The nanobody examined here covers a surface near the start of its target's chain, built from Y6, A7, S8 and K11, the loop residues G36, W37 and A38, and a helix carrying S40, T41, T44, M45 and R48. L96, further along the chain, lies at the edge. The surface is mixed: W37, M45 and L96 offer greasy contact, S8 and T41 offer polar groups, and K11 and R48 carry positive charge. The target is a transcriptional regulator of the BlaI/MecI/CopY family from Eubacteriales, a family best known for repressors that control antibiotic-resistance genes.

Every structure and binding outcome below was computed from predicted interfaces; none has been measured.

Target sequence: MERQIYASEWKIMEYVWTYPGCTLMQIVKAMKEETGWAKSTVTTMVSRMEGKGLLLLSEGDGRAKRIDAAITREDASRAETKSLLDKIYQGSVGLLVSALVENDALPKEEIDELYRILKKAEEKEGDENDV

Starting nanobody: QVKLQESGGGLVQPGGSLRLSCASSVPIIFFDMLGWYRQAPGKQRELVAGILDSGILNYADSVKGRFTISRDDAKNTVFLQMNSLTTEDTAVYYCNAQLFFGSGNRSYWGQGTQVTVSS

In silico complex, binder last:
């Protein structure tokens, strides 16, 4: 079963992939500095992410559990790329971008950057070098 | 251009209540986080309350139990209900919306609305 990874959850995954076996308090400190999230918020996120199969908590030596990613960055990235390309194919991202343009939600240069990102995602899927 | 417009600020007595609103020019489902920050004179801007894209609510310890953040996606509006106000809540309150990217975040800010708690 494929899992939805929220953008907020991705921030925690990036930390855990960078620092395998980290503690909850290390994540809390990093997220507080980056986002201002409270300890209780991060604690809830980590608990939900464990339940979704994104994180593995194990008994540490001493006071705190150790946290590892349950999926690799590569597998998570591949699933997200495929989901984005499916949405482009079905036109869903195009409808969102059109709504943003109609409301002047983004400057033209940011729309061009979004378009470049989407084209790169499409080219990567067609390239298949990583398969 | 994303525009965030706050309203509902003003002068209120200690113990009173205010409700702030933030209207967005784009659908708020677009953002990965929606929130309120505040800045008192001579202090750094601080996060007051946020709603993450997962639905998890984030509150500063100083406002827990007194403030409630909410959203109305149909109206593209974010709210902050502020109860039991004290003079320490006096600040400019800013609406904030964020997009998360792998290398960083992009924030959009309102112009701010003044909240003054005074006798």
């Amino acid at each position: 079963m494929e899992r939805q990874i929220y953008a907020s959850e991705w921030k925690i995954m990036e930390y855990v992939w960078t620092y395998p076996g980290c503690t909850l308090m290390q994540i809390v400190k990093a997220m507080k500095e980056e986002t201002g999230w409270a300890k209780s918020t991060v604690t809830t996120m980590v608990s939900r992410m464990e339940g979704k199969g994104l994180l593995l908590l194990s008994e540490g030596d001493g006071r705190a559990k150790r946290i590892d990613a349950a999926i690799t960055r590569e597998d998570a990235s591949r699933a997200e790329t495929k989901s984005l390309l499916d949405k482009i194919y079905q036109g869903s991202v195009g409808l969102l971008v059109s709504a943003l343009v109609e409301n002047d939600a983004l400057p033209k240069e940011e729309i061009d950057e979004l378009y470049r990102i989407l084209k790169k995602a499409e080219e990567k899927e067609g390239d298949e070098n990583d398969v | 251009q994303v525009k965030l417009q706050e309203s509902g600020g003003g002068l209120v007595q200690p113990g009173g209540s205010l409700r702030l609103s933030c209207a967005s020019s784009v659908p708020i489902i677009f953002f990965d986080m929606l929130g309120w920050y505040r800045q008192a004179p001579g202090k750094q801007r601080e996060l007051v309350a946020g709603i993450l894209d997962s639905g998890i609510l984030n509150y500063a310890d100083s406002v827990k139990g007194r403030f409630t953040i909410s959203r109305d996606d149909a109206k593209n509006t974010v709210f902050l209900q502020m109860n039991s106000l004290t003079t320490e809540d006096t600040a400019v309150y800013y609406c904030n919306a964020q997009l998360f990217f792998g290398s960083g975040n992009r924030s959009y800010w309102g112009q701010g609305t003044q909240v003054t708690v005074s006798s």

Numbering runs sequentially along each chain, not by an antibody scheme. In the starting model, the binder's CDR2 did much of the work. L52 packed against S8, W37 and M45, I56 against T44, M45 and R48, while D53 and N58 made hydrogen bonds. F100 in CDR3 lay against A7, S8, K11 and W37. This design was the first parent.

## Trial 1: Y59I/F100I/N105Y

One CDR2 residue and two CDR3 residues changed together. Predicted affinity was lower, and the parent was kept. In the parent, F100 packed against target A7, S8, K11 and W37, N105 hydrogen-bonded to K11, and Y59 only grazed A38. The variant could not be placed reliably, so its new contacts are unknown. One likely factor is that isoleucine at 100 gave up the flat aromatic ring facing W37, though the three substitutions cannot be separated.

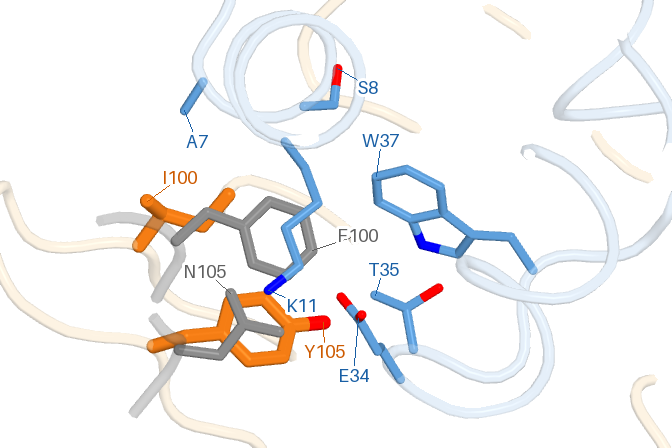
F100I and N105Y near target residues A7, K11, E34 and W37, with old side chains in gray, new ones in orange and the target in blue. Each close-up shows one of several predicted models, with close polar atoms joined by dashes; the text counts only contacts that most of the models share.

## Trial 2: L52Q/N105D/Y108D

This set put a polar side chain into CDR2 and two acids into CDR3. The calculation disfavored it, so the parent stood. L52 had been packed against target S8, W37 and M45, N105 had bonded to K11, and Y108 had no steady contact. No dependable model of the new interface emerged. Glutamine at 52 probably fitted poorly because it brings a polar amide to a largely hydrophobic contact.

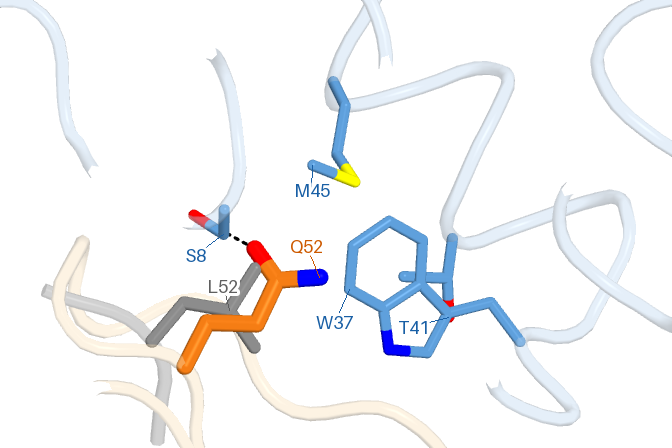
L52Q beside target residues S8, W37, T41 and M45.

## Trial 3: D32N/I56L/F100E

Here CDR1, CDR2 and CDR3 each received one substitution. The result was a predicted loss, and the parent did not change. Before the substitutions, D32 packed against target A7, I56 against T44, M45 and R48, and F100 against A7, S8, K11 and W37. The replacements had no trustworthy placement. Glutamate at 100 could in principle attract K11, but it also put a charge where an aromatic ring had met A7 and W37, which may have cost more.

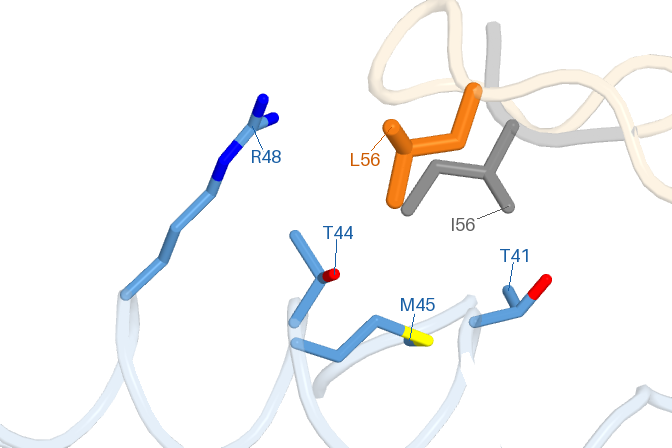
I56L beside target residues T41, T44, M45 and R48.

## Trial 4: V26Y/Y59D

The substitutions fell in CDR1 and CDR2. Together they gave a predicted gain, and the double variant became the new parent. V26 had made no steady contact, whereas Y26 packed against target L95. Y59 had only grazed A38, and D59 touched nothing steadily. Elsewhere, the binder's F30 gained contact with Q90 and its R106 with A99. The larger aromatic side chain at 26 plausibly helped by covering L95, but the pair was tested only as a pair.

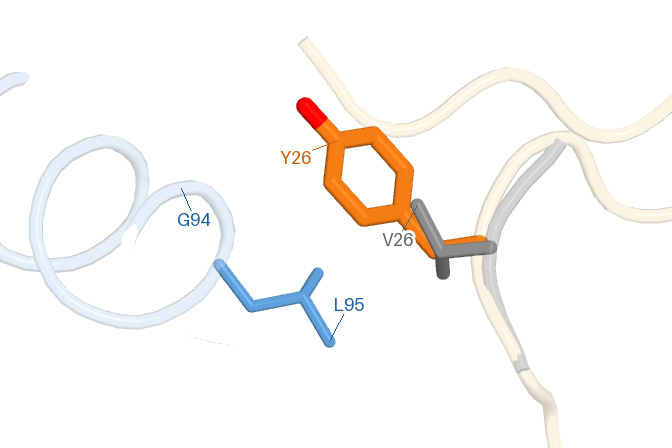
V26Y beside target residues G94 and L95, with the old binder laid onto the new pose.

## Trial 5: Y26R/L52E/N58D

One CDR1 and two CDR2 residues changed in the new parent. Predicted affinity was far lower, and the parent was retained. Y26 had packed against target L95 and L52 against S8, W37 and M45. N58 had packed against W37 and T41, with side-chain hydrogen bonds to T41 and the backbone of A38. The model gave no reliable view of the replacements. The charges introduced at 26 and 52, both at greasy contacts, are the likeliest source of trouble, though their shares are unknown.

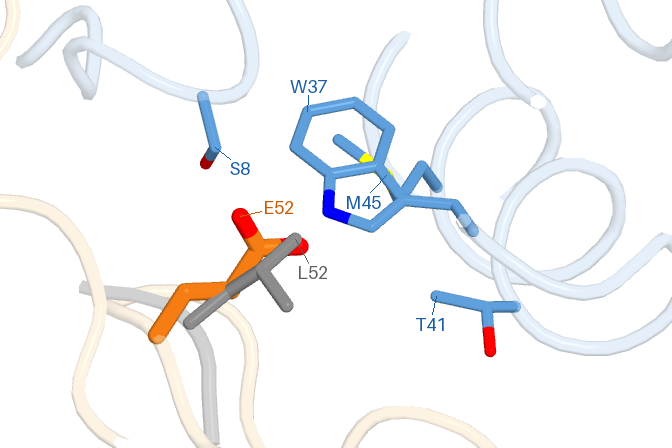
L52E beside target residues S8, W37, T41 and M45, with the variant laid onto the earlier design's pose.

## Trial 6: I29Y/D53R/I56Q

Again one CDR1 and two CDR2 residues were replaced. The calculation strongly disfavored the set, leaving the parent in place. I29 had only skimmed target Q90. D53 had packed against Y6 and hydrogen-bonded to S8 and the backbone of A7, while I56 had packed against T44, M45 and R48. How the new side chains sat could not be established. D53R reversed the charge at a hydrogen-bonding position, and I56Q put a polar group in a hydrophobic one; either may have contributed.

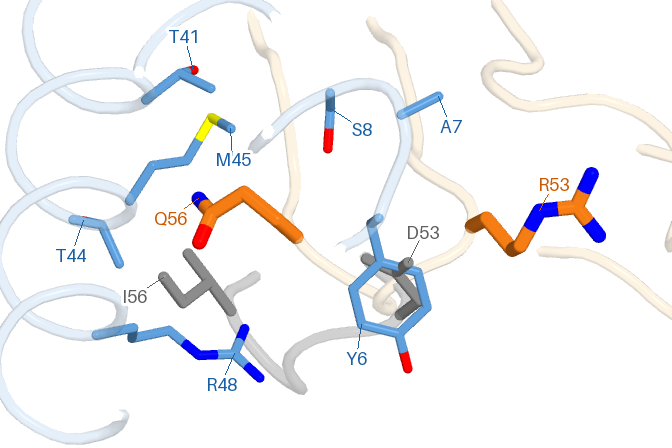
D53R and I56Q near target residues Y6, S8, T44, M45 and R48.

## Trial 7: F30D/S54N/G102R

This set touched all three CDRs. Predicted affinity was essentially unchanged, and the parent carried on. F30 had packed against target Q90, S92 and L95, and D30 lost those contacts. N54 kept the packing against Y6 that S54 had made. R102 formed a salt bridge with E113, where G102 had no steady contact. Contacts of I56 with T41 and F101 with L106 appeared, while that of R106 with A99 disappeared. The new salt bridge may have offset the lost aromatic contact.

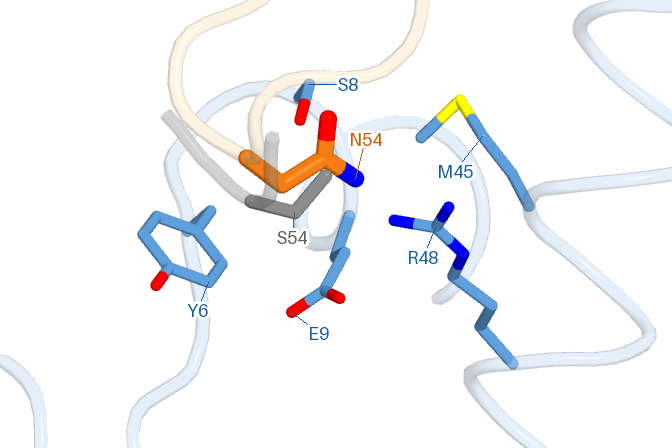
S54N beside target residues Y6, S8, E9, M45 and R48.

## Trial 8: L57V/L99F/F101W

One CDR2 residue and two CDR3 residues were altered. This was a predicted loss, so the parent remained. The backbone of L57 had hydrogen-bonded to target T41, but V57 merely brushed it. F99 packed against L100, where L99 had lightly touched L95 and A99. W101 met L106 instead of A99. The binder also shifted, and F30, F31 and R106 lost contacts with Q90, L95 and A99 respectively. The larger aromatic groups in CDR3 may have forced that shift.

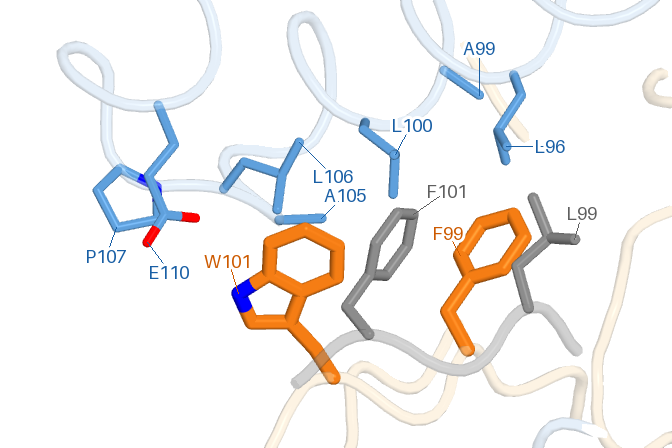
L99F and F101W near target residues A99, L100 and L106.

## Trial 9: S54N/N58D/R106I

Two CDR2 residues and one in CDR3 changed. The predicted outcome was level with the parent, which was not replaced. N54 still packed against target Y6. D58 reproduced every listed contact of N58: packing with W37 and T41, and hydrogen bonds to T41 and the backbone of A38. I106 gave up the salt bridge of R106 with E102, kept A99 and added N103. Y108 also gained contact with L95. Asparagine and aspartate are close in size and both polar, which probably explains the preserved contacts at 58.

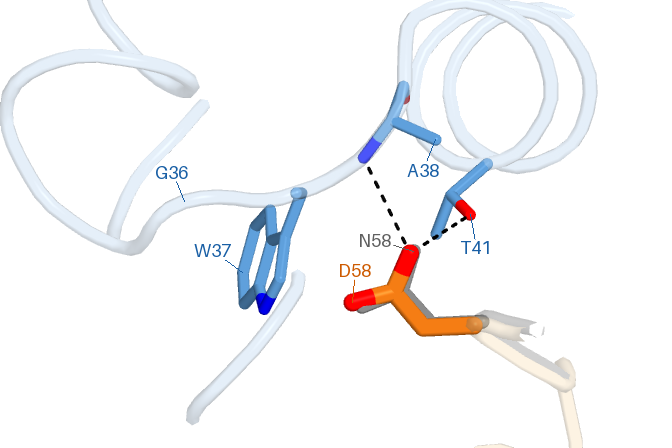
N58D beside target residues G36, W37, A38 and T41.

## Trial 10: F30M/F100L/G102P

CDR1 received one substitution and CDR3 two. No real change in affinity was predicted, and the parent was kept. M30 packed against target L96 rather than Q90, S92 and L95. L100 held A7, S8 and K11 but lost W37, and neither G102 nor P102 had a steady contact. The pose moved: Y26 gained A99, L52 gained T41 and the backbone of F101 bonded to K11, while F31 lost L95 and R106 lost A99. Leucine at 100 stayed hydrophobic, which may be why much of that contact survived.

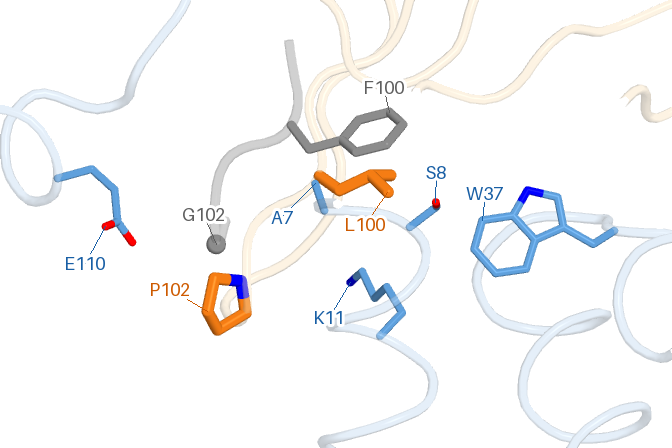
F100L and G102P near target residues A7, S8, K11, W37 and E110.

## Trial 11: F30S/N58D/S103R

Each CDR received one substitution. The calculation favored the combination, which became the parent. S30 replaced the packing of F30 with a hydrogen bond to target S92. D58 retained all the contacts of N58. S103 had been idle, whereas R103 packed against E34, formed a salt bridge with it and hydrogen-bonded through its backbone to K11. The backbone of G102 also bonded to K11. Opposite charges at R103 and E34 offer a plausible reason for the gain, although no single substitution was isolated.

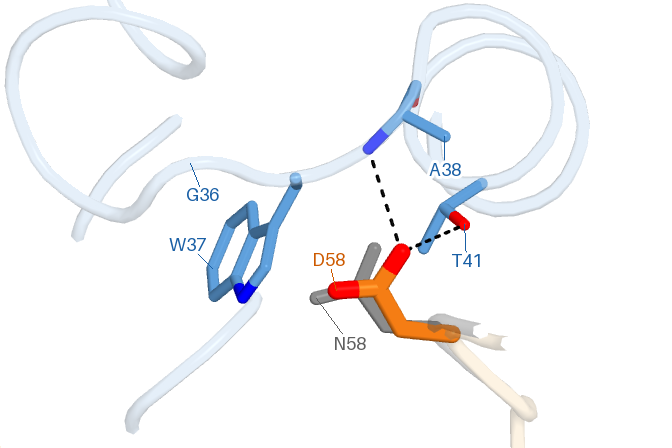
N58D beside target residues G36, W37, A38 and T41.

## Trial 12: Y26V/S54N/R106I

The substitutions were spread over the three CDRs. Predicted affinity stayed about the same, and the parent was not displaced. V26 only grazed target L95, which Y26 had packed against. N54 kept Y6. I106 exchanged a salt bridge with E102 for packing against A99 and N103. M33 gained W37 and R103 gained E14, but the backbone hydrogen bonds of L57 to T41 and G102 to K11 were lost. The smaller side chain at 26 probably explains the weaker hold on L95.

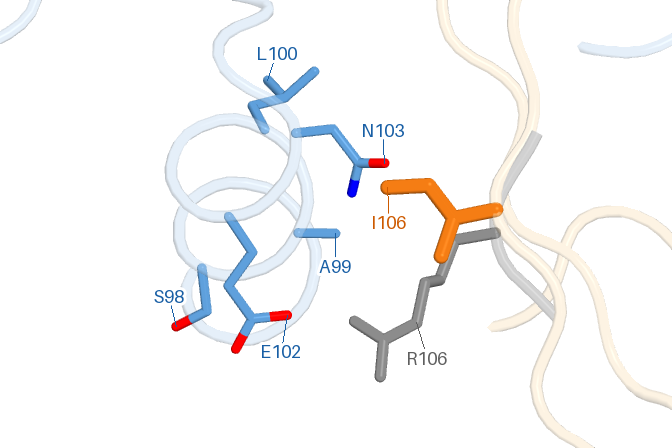
R106I near target residues A99, L100, E102 and N103.

## Trial 13: L52V/D58Y/N105T

Two CDR2 residues and one CDR3 residue changed. A large predicted loss followed, and the parent stayed. L52 had packed against target W37 and M45. D58 had packed against W37 and T41 and hydrogen-bonded to T41 and the backbone of A38. N105 had only light contact with E34 and N103. The variant's interface was not resolved with any confidence. Valine is shorter than leucine and tyrosine far bulkier than aspartate, so both CDR2 contacts may have suffered.

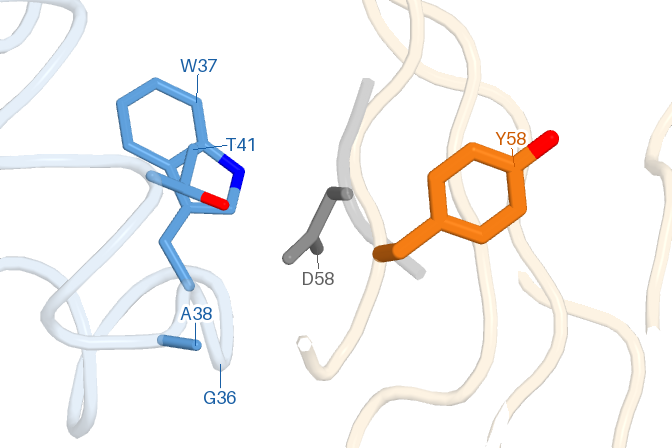
D58Y beside target residues G36, W37, A38 and T41.

## Trial 14: L52R/D58V/G102S

The same two CDR2 positions changed, now with G102 in CDR3. Predicted affinity fell sharply, and the parent held. L52 had packed against target W37 and M45, D58 had bonded to T41 and the backbone of A38, and the backbone of G102 had bonded to K11. What replaced these contacts is uncertain. Valine at 58 cannot make side-chain hydrogen bonds, and arginine at 52 brought charge to a greasy contact; both probably hurt.

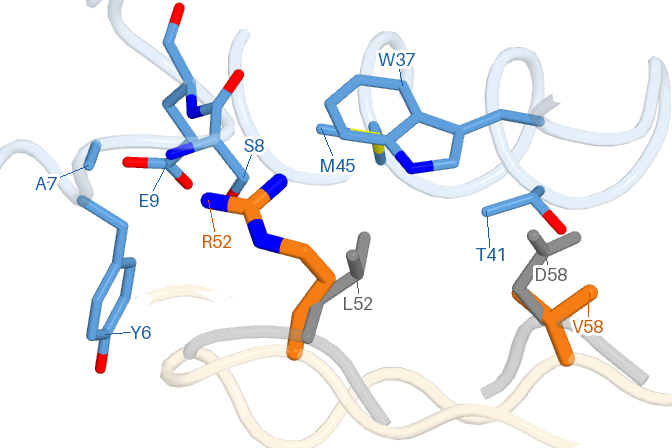
L52R and D58V near target residues W37, T41 and M45, with the variant laid onto the earlier design's pose.

## Trial 15: F31G/I56F

One residue in CDR1 and one in CDR2 were replaced. The pair was heavily disfavored by the calculation, and the parent was unchanged. F31 had packed against target L95, and I56 against T44, M45 and R48. The new arrangement could not be modelled securely. Glycine has no side chain with which to cover L95, while phenylalanine may have been too large for the place I56 had filled.

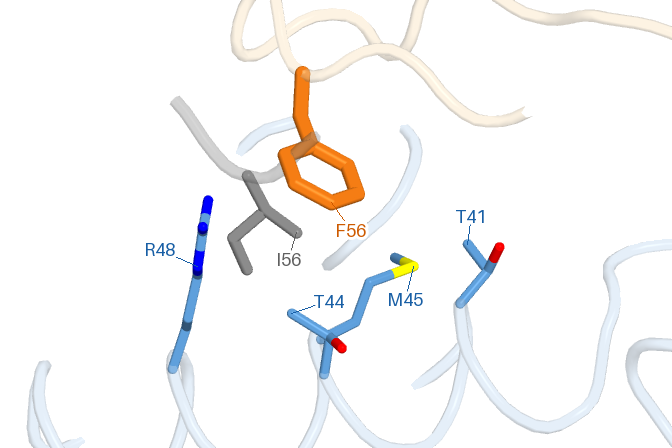
I56F beside target residues T41, T44, M45 and R48.

## Trial 16: S54N/D59Y/R106I

Two CDR2 residues and one CDR3 residue changed. The result was a predicted gain, and this variant became the parent. N54 preserved packing against target Y6, Y59 lightly touched A38, and I106 swapped a salt bridge with E102 for packing against A99 and L100. M33 gained W37, L47 gained G36, and the side chain of Y37 hydrogen-bonded to the backbone of T35. Backbone bonds from L57 to T41 and G102 to K11 were lost. Trial 12 had paired S54N and R106I with Y26V on the same parent without a gain, so the difference probably lay in keeping Y26, restoring Y59, or both.

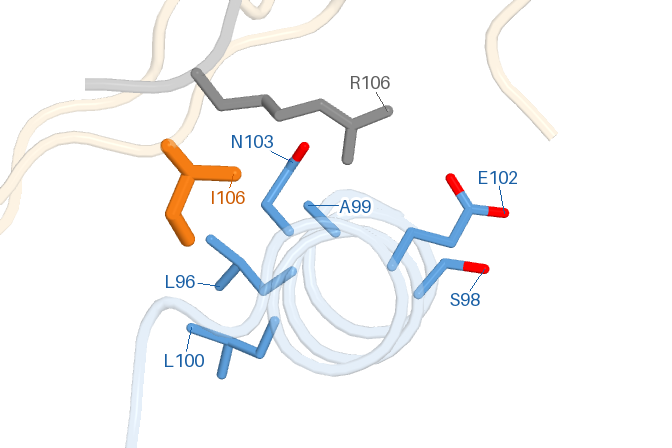
R106I near target residues L96, A99, L100 and E102.

## Trial 17: N54Y/F101L/I106N

One CDR2 residue and two CDR3 residues were substituted. Predicted affinity was much lower, so the parent persisted. N54 had packed against target Y6, F101 against L96, and I106 against A99 and L100. The replacements yielded no believable pose. Asparagine at 106 probably suited its hydrophobic neighbors less well than isoleucine, but N54Y and F101L may also have contributed.

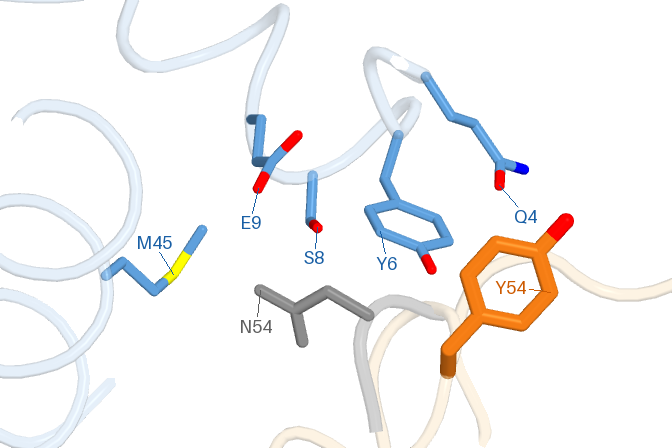
N54Y near target residues Y6, S8, E9 and M45, with the variant laid onto the earlier design's pose.

## Trial 18: D53E/L99F

This pair altered one CDR2 and one CDR3 residue. It brought a large predicted loss, and the parent was retained. E53 kept the packing against target Y6 and the hydrogen bond to the backbone of A7, but lost the bonds D53 had made to the side chain and backbone of S8. N54 gained a bond to S8. F99 only skimmed S92, whereas L99 had packed against L96. Glutamate carries the same charge as aspartate but is longer, so size may matter at 53. The contacts alone do not clearly account for so large a drop.

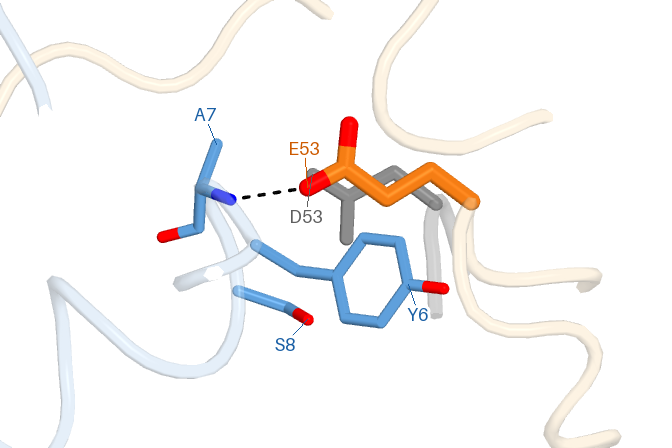
D53E beside target residues Y6, A7 and S8.

## The final design

The best design was the parent from trial 16, whose predicted affinity was far higher than the starting nanobody's. It differed by V26Y/F30S/S54N/N58D/S103R/R106I; position 59 had returned to its original tyrosine.

Final nanobody: QVKLQESGGGLVQPGGSLRLSCASSYPIISFDMLGWYRQAPGKQRELVAGILDNGILDYADSVKGRFTISRDDAKNTVFLQMNSLTTEDTAVYYCNAQLFFGRGNISYWGQGTQVTVSS

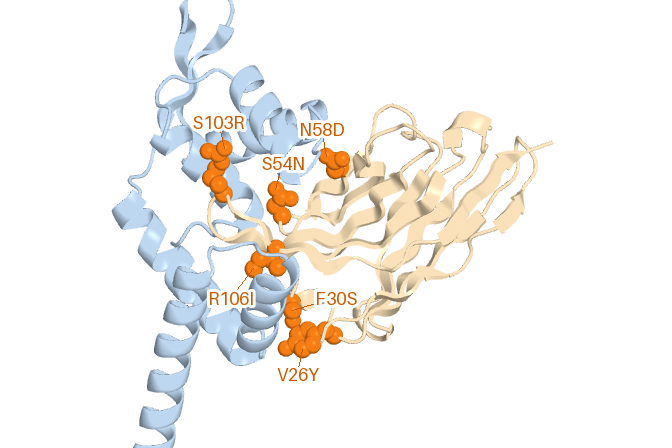
The whole final complex, with the target in pale blue, the binder in pale orange and the side chains that differ from the start as orange spheres.

## What this target wants from a binder

The predictions favor a hydrophobic center in CDR2. L52 belongs against target W37 and M45, and I56 against T44, M45 and R48. Every replacement tried at either position, whether polar, charged or merely a different hydrophobic shape, sat in a losing set. Those sets always held other substitutions, so the case is consistent rather than proven.

Around that center, compact polar groups are favored. D53 serves Y6, A7 and S8, and both arginine and the longer glutamate accompanied large losses. Position 58 accepts asparagine or aspartate, which make the same contacts with W37, A38 and T41; tyrosine and valine appeared only in losing sets. At 54, serine and asparagine both suit Y6, while tyrosine came with a loss.

In CDR3, F100 is the safest choice against A7, S8, K11 and W37. Leucine appeared in a neutral set, isoleucine and glutamate in losing ones. R103 is worth keeping for its charge pairing with E34. I106 suits A99 and L100, though it helped only in some company. N105 is best left alone, as are L99 and F101 near L96, since every set that changed them lost.

At the edge, Y26 offers aromatic cover for L95, while position 30 is tolerant: aspartate, methionine and serine all appeared without a predicted loss. The main things to avoid are charge against W37 and M45, bulk at positions 54 and 58, and the loss of the polar contacts with S8, A38 and T41.